# Mutating an antibody against a bacterial cold shock domain

The starting design is an antibody Fv modelled against a bacterial cold shock domain-containing protein.

Target: MTGTIKTLRTEKGFGFISDGAGQEYFFHQSAIYGEGIDKLREGDSVEFDLGAAGPKGPRAENVRRTST

Starting design: VH: QVQLQQPGAELVKPGASVKLSCKASGYTFTSFLINWVKQRPGQGLEWIGNVIPANGSTNYNEKFKNKATLTVDTSSSTAYMQLSSLTSDDSAFYYCVRSINTAFDYWGQGTLVTVSA VL: EIVMTQAAPSVPVTPGESVSISCRSSKSLLQDDGNIYLNWFLQRPGQSPQLLIYRVSNRFSGVPDRFSGSGSETAFTLRTSRVEAEDVGVYYCMQISEESITFGSGTKLELK

Backbone model:
């Protein structure tokens, strides 16, 4: 799946990705593929795998910046 | 118009199972979560669980984990809840509810399940 | 589990009056993202619930501006500034957290 980093709380180790429909996907820094949360910025284009359901909504897994 | 269509009523016997349907229309089914909510007559609301239609992932209220099974059929834009081992305590209205970013924005009309010996 | 309490089971009103409906949580609803996920619903007689307010104070699309929400970590208020006949029904608060989703017991708004 693809989306854009909407909210990034680097100091707390989490963020949110927004897709084209406006759905927000929670990710913990442990879900970032490769380099850590300090290498991400709000507005970055990312790819991710759709993760588990939670009470607040869906999670993202294997979050990575698109390099092209 | 966003719509969640549910059958009006189901009459079932104790010990049986029932599968409730929720047909979505007017939006992209895979872009929103579907939640299920129980309301017994004269009583409050209880959240049963939710499902992500895009991957079928579910999250259940622990109280309902052994009672309810949530599934989806993305080809027909339909969510399902199966209730097993029915007792009189399961007699209630059951709603499907769309959600995005914690907003439970559109509710089905509900299915009245009546469990009668 | 987070218990949501609506202390008043019913509130009688006259059309044109202002009314407030209270909801309290057993724990702080403040999340790590700085948000509070507290929603309000109206269930009119014979209907399913409908969303009025999300995240404490945001009116849902199409909800009249006479409805407003406010609150803090454990205490929340839904207010309608001029009650109309279409406002009768049962009002529920609902919290969403990582732990659970729970509803208040409901407050019935009824005409005198």
């Amino acid at each position: 799946m693809t989306g854009t980093i909407k909210t990034l709380r680097t100091e707390k180790g989490f963020g949110f990705i927004s897709d084209g429909a406006g759905q927000e996907y929670f990710f913990h820094q442990s879900a970032i593929y490769g380099e850590g949360i300090d290498k991400l910025r709000e507005g970055d284009s990312v790819e991710f795998d759709l993760g588990a359901a939670g009470p607040k909504g869906p999670r993202a897994e294997n979050v990575r910046r698109t390099s092209t | 118009q966003v719509q969640l269509q549910q059958p009006g009523a189901e009459l079932v016997k104790p010990g049986a199972s029932v599968k409730l349907s929720c047909k979505a229309s007017g939006y992209t089914f895979t872009s929103f979560l579907i939640n299920w909510v129980k309301q017994r007559p004269g009583q409050g609301l209880e959240w049963i669980g939710n499902v992500i239609p895009a991957n079928g992932s579910t999250n259940y209220n622990e109280k309902f984990k052994n009672k309810a099974t949530l599934t989806v059929d993305t080809s027909s834009s339909t969510a399902y809840m199966q209730l097993s081992s029915l007792t009189s305590d399961d007699s209630a209205f059951y709603y499907c509810v769309r959600s995005i970013n914690t907003a439970f924005d559109y509710w089905g009309q509900g299915t009245l399940v009546t469990v009668s010996a | 589990e987070i218990v949501m309490t609506q202390a008043a089971p019913s509130v009688p009103v006259t059309p044109g009056e202002s009314v407030s409906i209270s909801c309290r949580s057993s724990k702080s609803l403040l999340q790590d993202d700085g948000n509070i996920y507290l929603n309000w619903f109206l269930q009119r007689p014979g209907q399913s619930p409908q969303l009025l307010i999300y995240r404490v104070s945001n009116r849902f699309s199409g909800v009249p501006d006479r409805f407003s929400g406010s609150g803090s970590e454990t205490a929340f208020t839904l207010r309608t500034s001029r009650v109309e006949a279409e406002d009768v029904g049962v009002y529920y608060c609902m919290q969403i957290s990582e732990e659970s989703i729970t509803f208040g017991s409901g407050t019935k708004l009824e005409l005198k």

Antibody residues are marked HC (heavy chain) or LC (light chain) and numbered sequentially along each chain. Unmarked residues are the target's.

The HC CDR2 loop lies along the target's L50–P58 loop, while HC CDR3 meets the G22–E24 strand. LC CDR1 covers F14 and F16, and LC D33 and LC E98 form salt bridges with K56, the latter also with R59.

All structures and binding effects here are computed and would need experiments to confirm them. Each mutant is made from, and compared with, the best design so far, called the reference.

## Mutant 1

Problem: What does I to M at LC position 96, in CDR3, do?

Solution: It is predicted to be harmful. Methionine rests against K56 as isoleucine does, and HC W47 gains contact with P55, but the salt bridge from LC D33 to K56 disappears. That indirect loss may explain the cost.

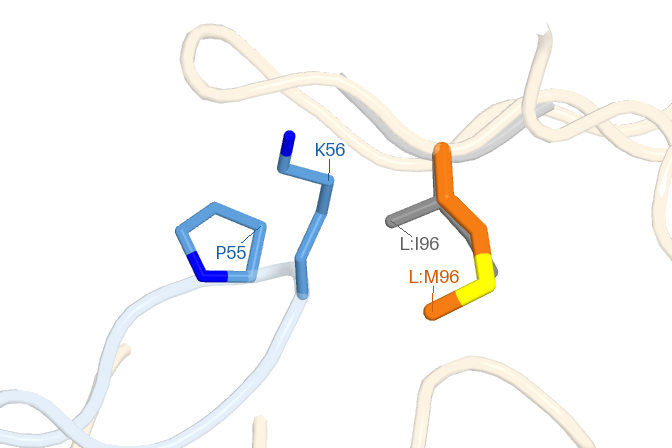
LC I96M near P55 and K56, with the old side chain gray, the new one orange and target residues blue. The close-ups each come from a single predicted structure, whose polar contacts are dashed; only those that persist from model to model count as bonds in the text.

## Mutant 2

Problem: What follows from N to D at HC position 50 (CDR2) with D to N at LC position 32 (CDR1)?

Solution: The pair is predicted to be very harmful. In the reference, HC N50 hydrogen-bonds to the G54 backbone, while LC D32 touches F14 and bonds to K12 through its backbone. These swaps preserve shape but alter charge and hydrogen bonding. The mutant cannot be placed reliably, so neither can be singled out.

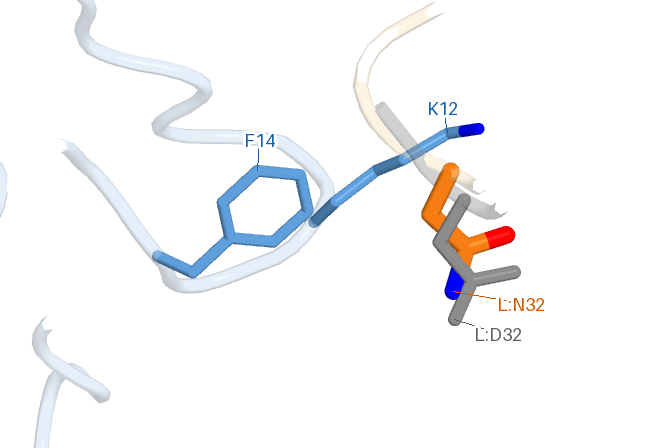
LC D32N with K12 and F14.

## Mutant 3

Problem: How does HC CDR3 take S to T at position 99 and N to L at position 101?

Solution: The prediction is very harmful, with no dependable binding pose. HC S99 only grazes Q23, but HC N101 hydrogen-bonds to the backbone of G22 and E24. A leucine side chain cannot do that, making it the likelier, though unproven, cause.

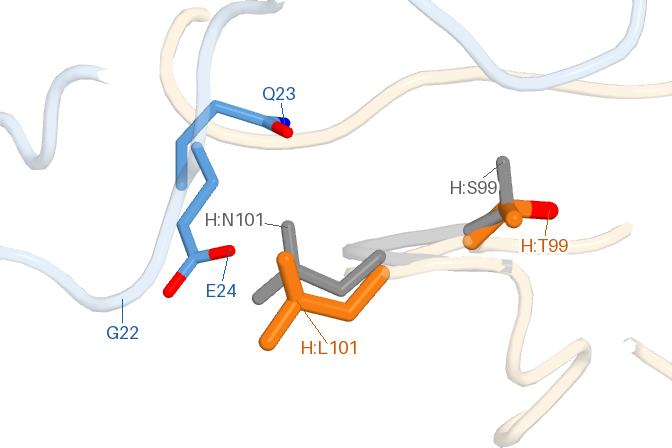
HC N101L and HC S99T with G22, Q23 and E24.

## Mutant 4

Problem: What happens with D to G at LC position 33, in CDR1?

Solution: Glycine is predicted to be harmful. The aspartate lies against F14 and F16 and pairs with K56, whereas glycine merely brushes R9. Removing the side chain probably costs both packing and charge attraction. The backbone bond from HC S31 to Q23 also goes.

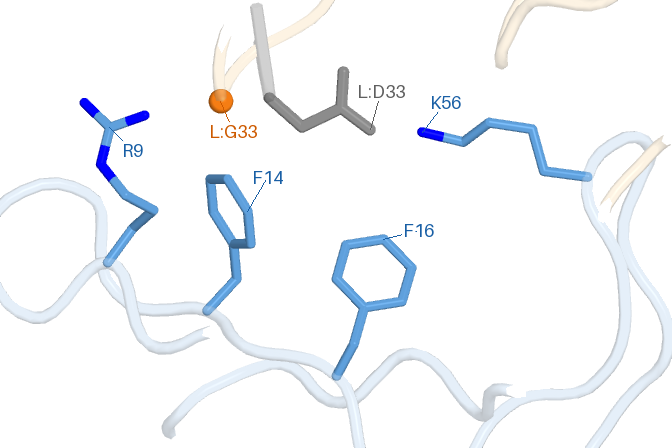
LC D33G with R9, F14, F16 and K56.

## Mutant 5

Problem: What comes of N to F at HC position 59 (CDR2) with I to F at HC position 100 (CDR3)?

Solution: Together they are predicted to be helpful, and this mutant becomes the reference. HC F59 keeps the contacts with A53 and G54 and adds P55, which framework residue HC W47 now also touches. HC F100 meets G22 and Q23 as isoleucine does. Flat rings plausibly suit surfaces rich in glycine and proline, though the credit belongs to the pair.

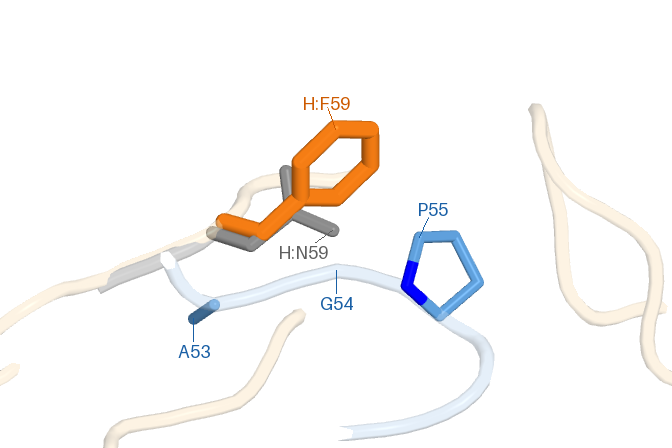
HC N59F with A53, G54 and P55.

## Mutant 6

Problem: Consider S to L at HC position 57 (CDR2) and N to S at HC position 101 (CDR3). What results?

Solution: This combination is predicted to be very harmful and leaves the pose uncertain. HC S57 touches A52 and bonds to the A53 backbone in the reference. Leucine might crowd that spot, or the short serine at HC 101 might fail to reach the G22–E24 backbone.

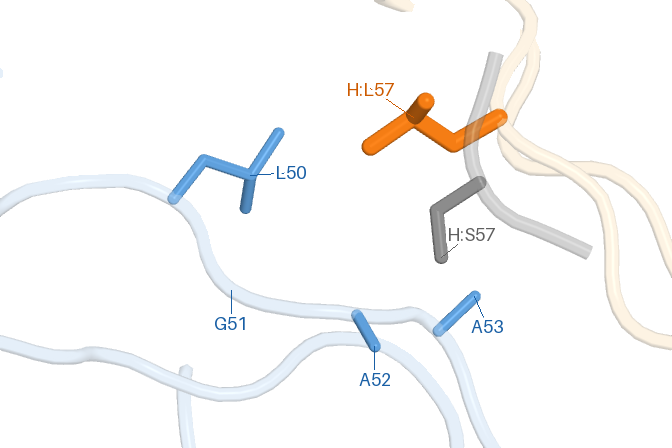
HC S57L with L50, G51, A52 and A53.

## Mutant 7

Problem: What is the effect of D to N at LC position 33?

Solution: It is predicted to be very harmful. Asparagine keeps F16 but loses F14. Elsewhere, HC I52 leaves L50, and LC E98 stops packing against K56 while gaining a salt bridge to R59. Since glycine and asparagine both fare poorly, negative charge probably matters here, although the current reference shows no salt bridge from LC D33.

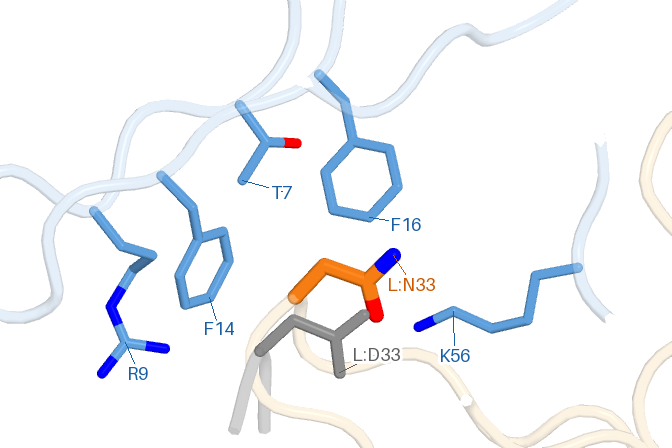
LC D33N with T7, R9, F14, F16 and K56.

## Mutant 8

Problem: How does N to L at HC position 55 (CDR2) fare alongside I to P at LC position 96?

Solution: The two are predicted to be very harmful. HC L55 retains L50 but forfeits the hydrogen bond to the G51 backbone. LC P96 hardly reaches K56, whereas isoleucine rests on both P55 and K56. Despite gains elsewhere, HC contacts with L50, A52 and P58 are lost. Either the missing amide or proline's backbone constraint could be responsible.

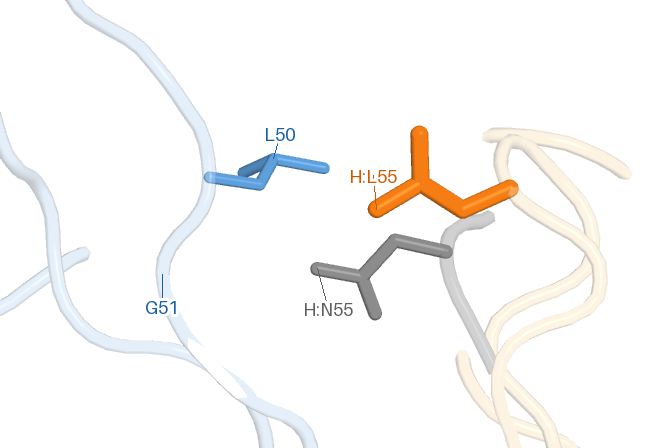
HC N55L with L50 and G51.

## Mutant 9

Problem: What does S to A at HC position 57 do?

Solution: Alanine is predicted to be harmless, with no clear gain, so the reference stands. It keeps the A52 contact and loses the bond to A53, while HC N101 gains a bond to Q23. The serine hydroxyl appears dispensable.

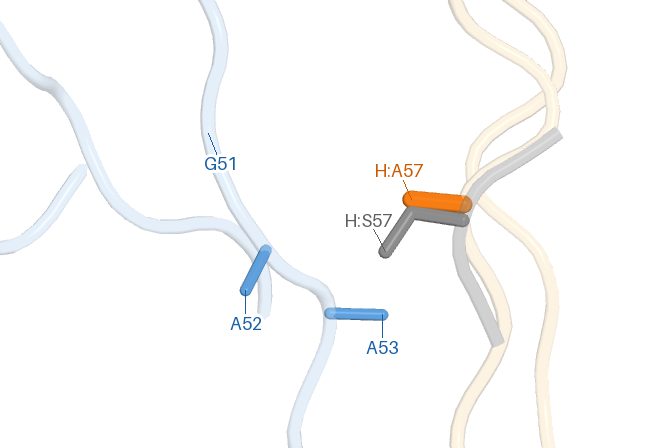
HC S57A with G51, A52 and A53.

## Mutant 10

Problem: What follows from G to Y at LC position 34, in CDR1?

Solution: The mutation is predicted to be helpful and is carried forward. Glycine only skims R9, but tyrosine lies against K12 and F14, probably covering exposed hydrocarbon on both. The HC shifts too, giving up contacts with L50 and P58, while HC F32 reaches A21 and hydrogen bonds form to P55 and Q23.

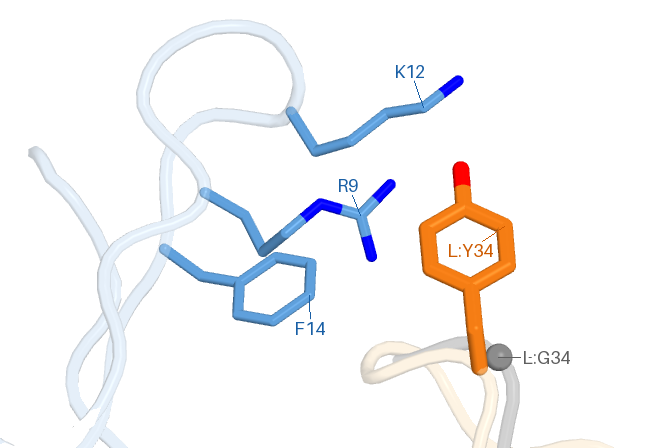
LC G34Y with R9, K12 and F14, the old binder laid onto the new pose.

## Mutant 11

Problem: How does F to Y at HC position 59 compare?

Solution: The change is predicted to be harmless but no improvement, and phenylalanine stays. Both rings cover A53, G54 and P55, so the added hydroxyl seems to contribute little.

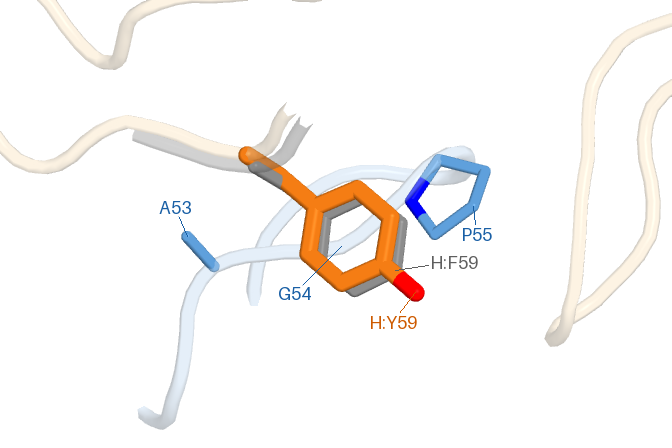
HC F59Y with A53, G54 and P55.

## Mutant 12

Problem: What comes of F to I at HC position 32 (CDR1) with I to T at HC position 52 (CDR2)?

Solution: These are predicted to be helpful, giving a new reference. HC I32 gives up A21 and scarcely meets Q23, while HC T52 keeps P58 but loses A53. Their own contacts therefore do not explain the gain. Smaller side chains may let neighbors settle, since HC S31 now hydrogen-bonds to D19 and HC F100 gains packing against Q23.

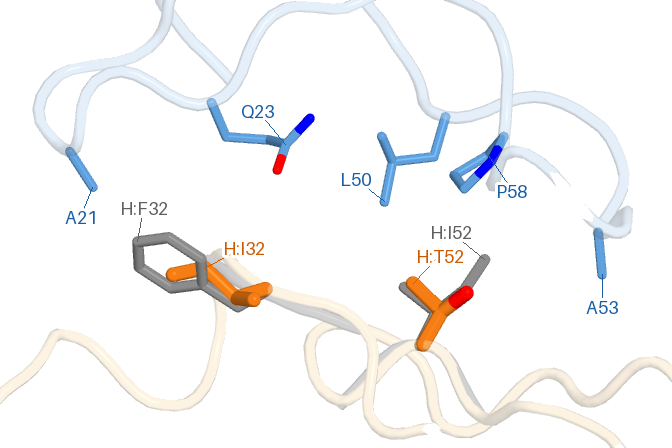
HC I52T and HC F32I with A21, Q23, L50, A53 and P58.

## Mutant 13

Problem: What happens with Y to L at LC position 34?

Solution: Leucine is predicted to be harmless, performing about the same, and tyrosine is retained. Both rest against K12 and F14, suggesting that nonpolar bulk matters more than an aromatic ring.

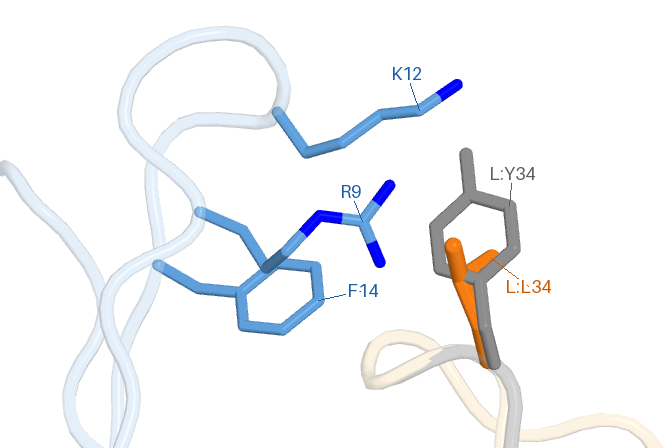
LC Y34L with R9, K12 and F14.

## Mutant 14

Problem: What is the effect of I to E at LC position 96?

Solution: The prediction is harmless, without a gain, so the reference is unchanged. Glutamate packs against K56 but forms no salt bridge. HC T102 gains K56, and HC N101 loses packing with Q23. The direct contacts do not explain why glutamate is tolerated when methionine, in an earlier reference, is not.

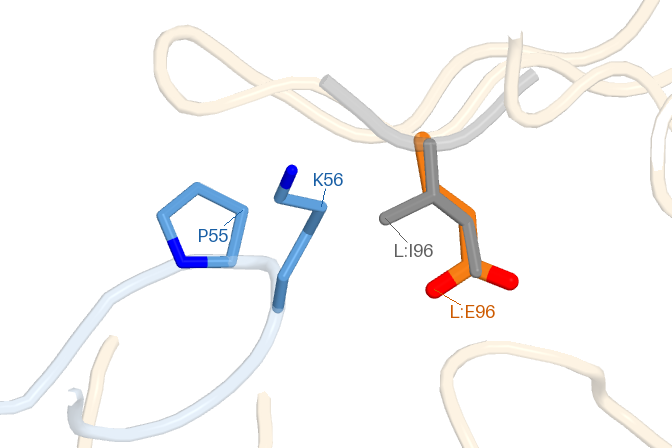
LC I96E with P55 and K56.

## Mutant 15

Problem: What results from F to N at HC position 59 with Y to G at LC position 34?

Solution: Restoring these starting residues is predicted to be harmful. HC N59 keeps A53 and G54 but loses P55, and LC G34 makes no lasting contact. This fits the benefit in mutant 10, but does not isolate the contribution of HC F59.

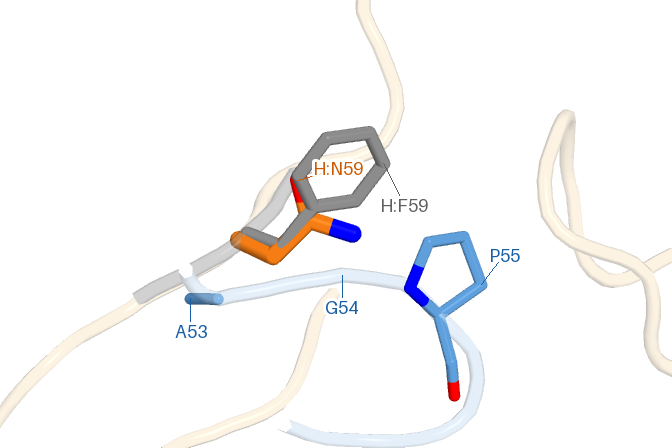
HC F59N with A53, G54 and P55.

## The resulting design

Mutant 12 is the best overall, predicted to bind far better than the start, with a confidently modelled interface. It carries HC I32, HC T52, HC F59, HC F100 and LC Y34.

Final design: VH: QVQLQQPGAELVKPGASVKLSCKASGYTFTSILINWVKQRPGQGLEWIGNVTPANGSTFYNEKFKNKATLTVDTSSSTAYMQLSSLTSDDSAFYYCVRSFNTAFDYWGQGTLVTVSA VL: EIVMTQAAPSVPVTPGESVSISCRSSKSLLQDDYNIYLNWFLQRPGQSPQLLIYRVSNRFSGVPDRFSGSGSETAFTLRTSRVEAEDVGVYYCMQISEESITFGSGTKLELK

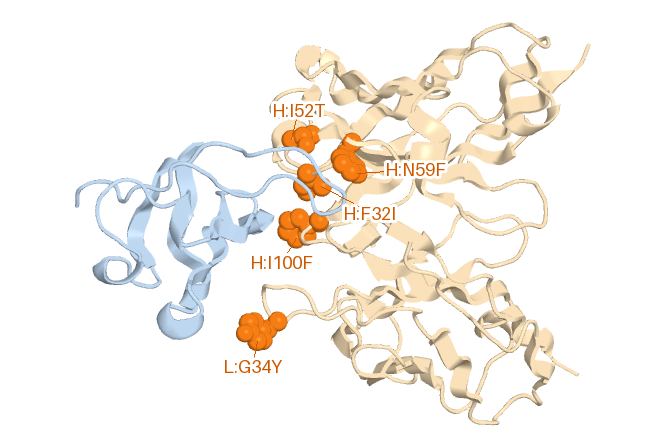
The final complex, target pale blue and binder pale orange, with side chains that differ from the start as orange spheres.

## What this target wants

Around F14, F16 and K56, the predictions favor aspartate at LC 33 beside a bulky residue, tyrosine or leucine, at LC 34. LC E98 pairs with K56 and R59, and LC Y37 and LC I96 pack against K56, though none is shown to be essential.

Over A53–P55, they favor phenylalanine or tyrosine at HC 59, with HC N50 bonding to the backbone. Along G22–E24, they favor HC N101 for hydrogen bonds and HC F100 for packing. The smaller HC I32 and HC T52 are favored as a pair, and serine or alanine suits HC 57. Apart from HC 57, these HC preferences rest partly or wholly on paired mutations.

The predictions argue against glycine or asparagine at LC 33, glycine at LC 34 and methionine at LC 96. They also suggest caution in replacing HC N50, HC N55 or HC N101, since every mutant that does so is predicted to bind far worse, albeit always with a second mutation present.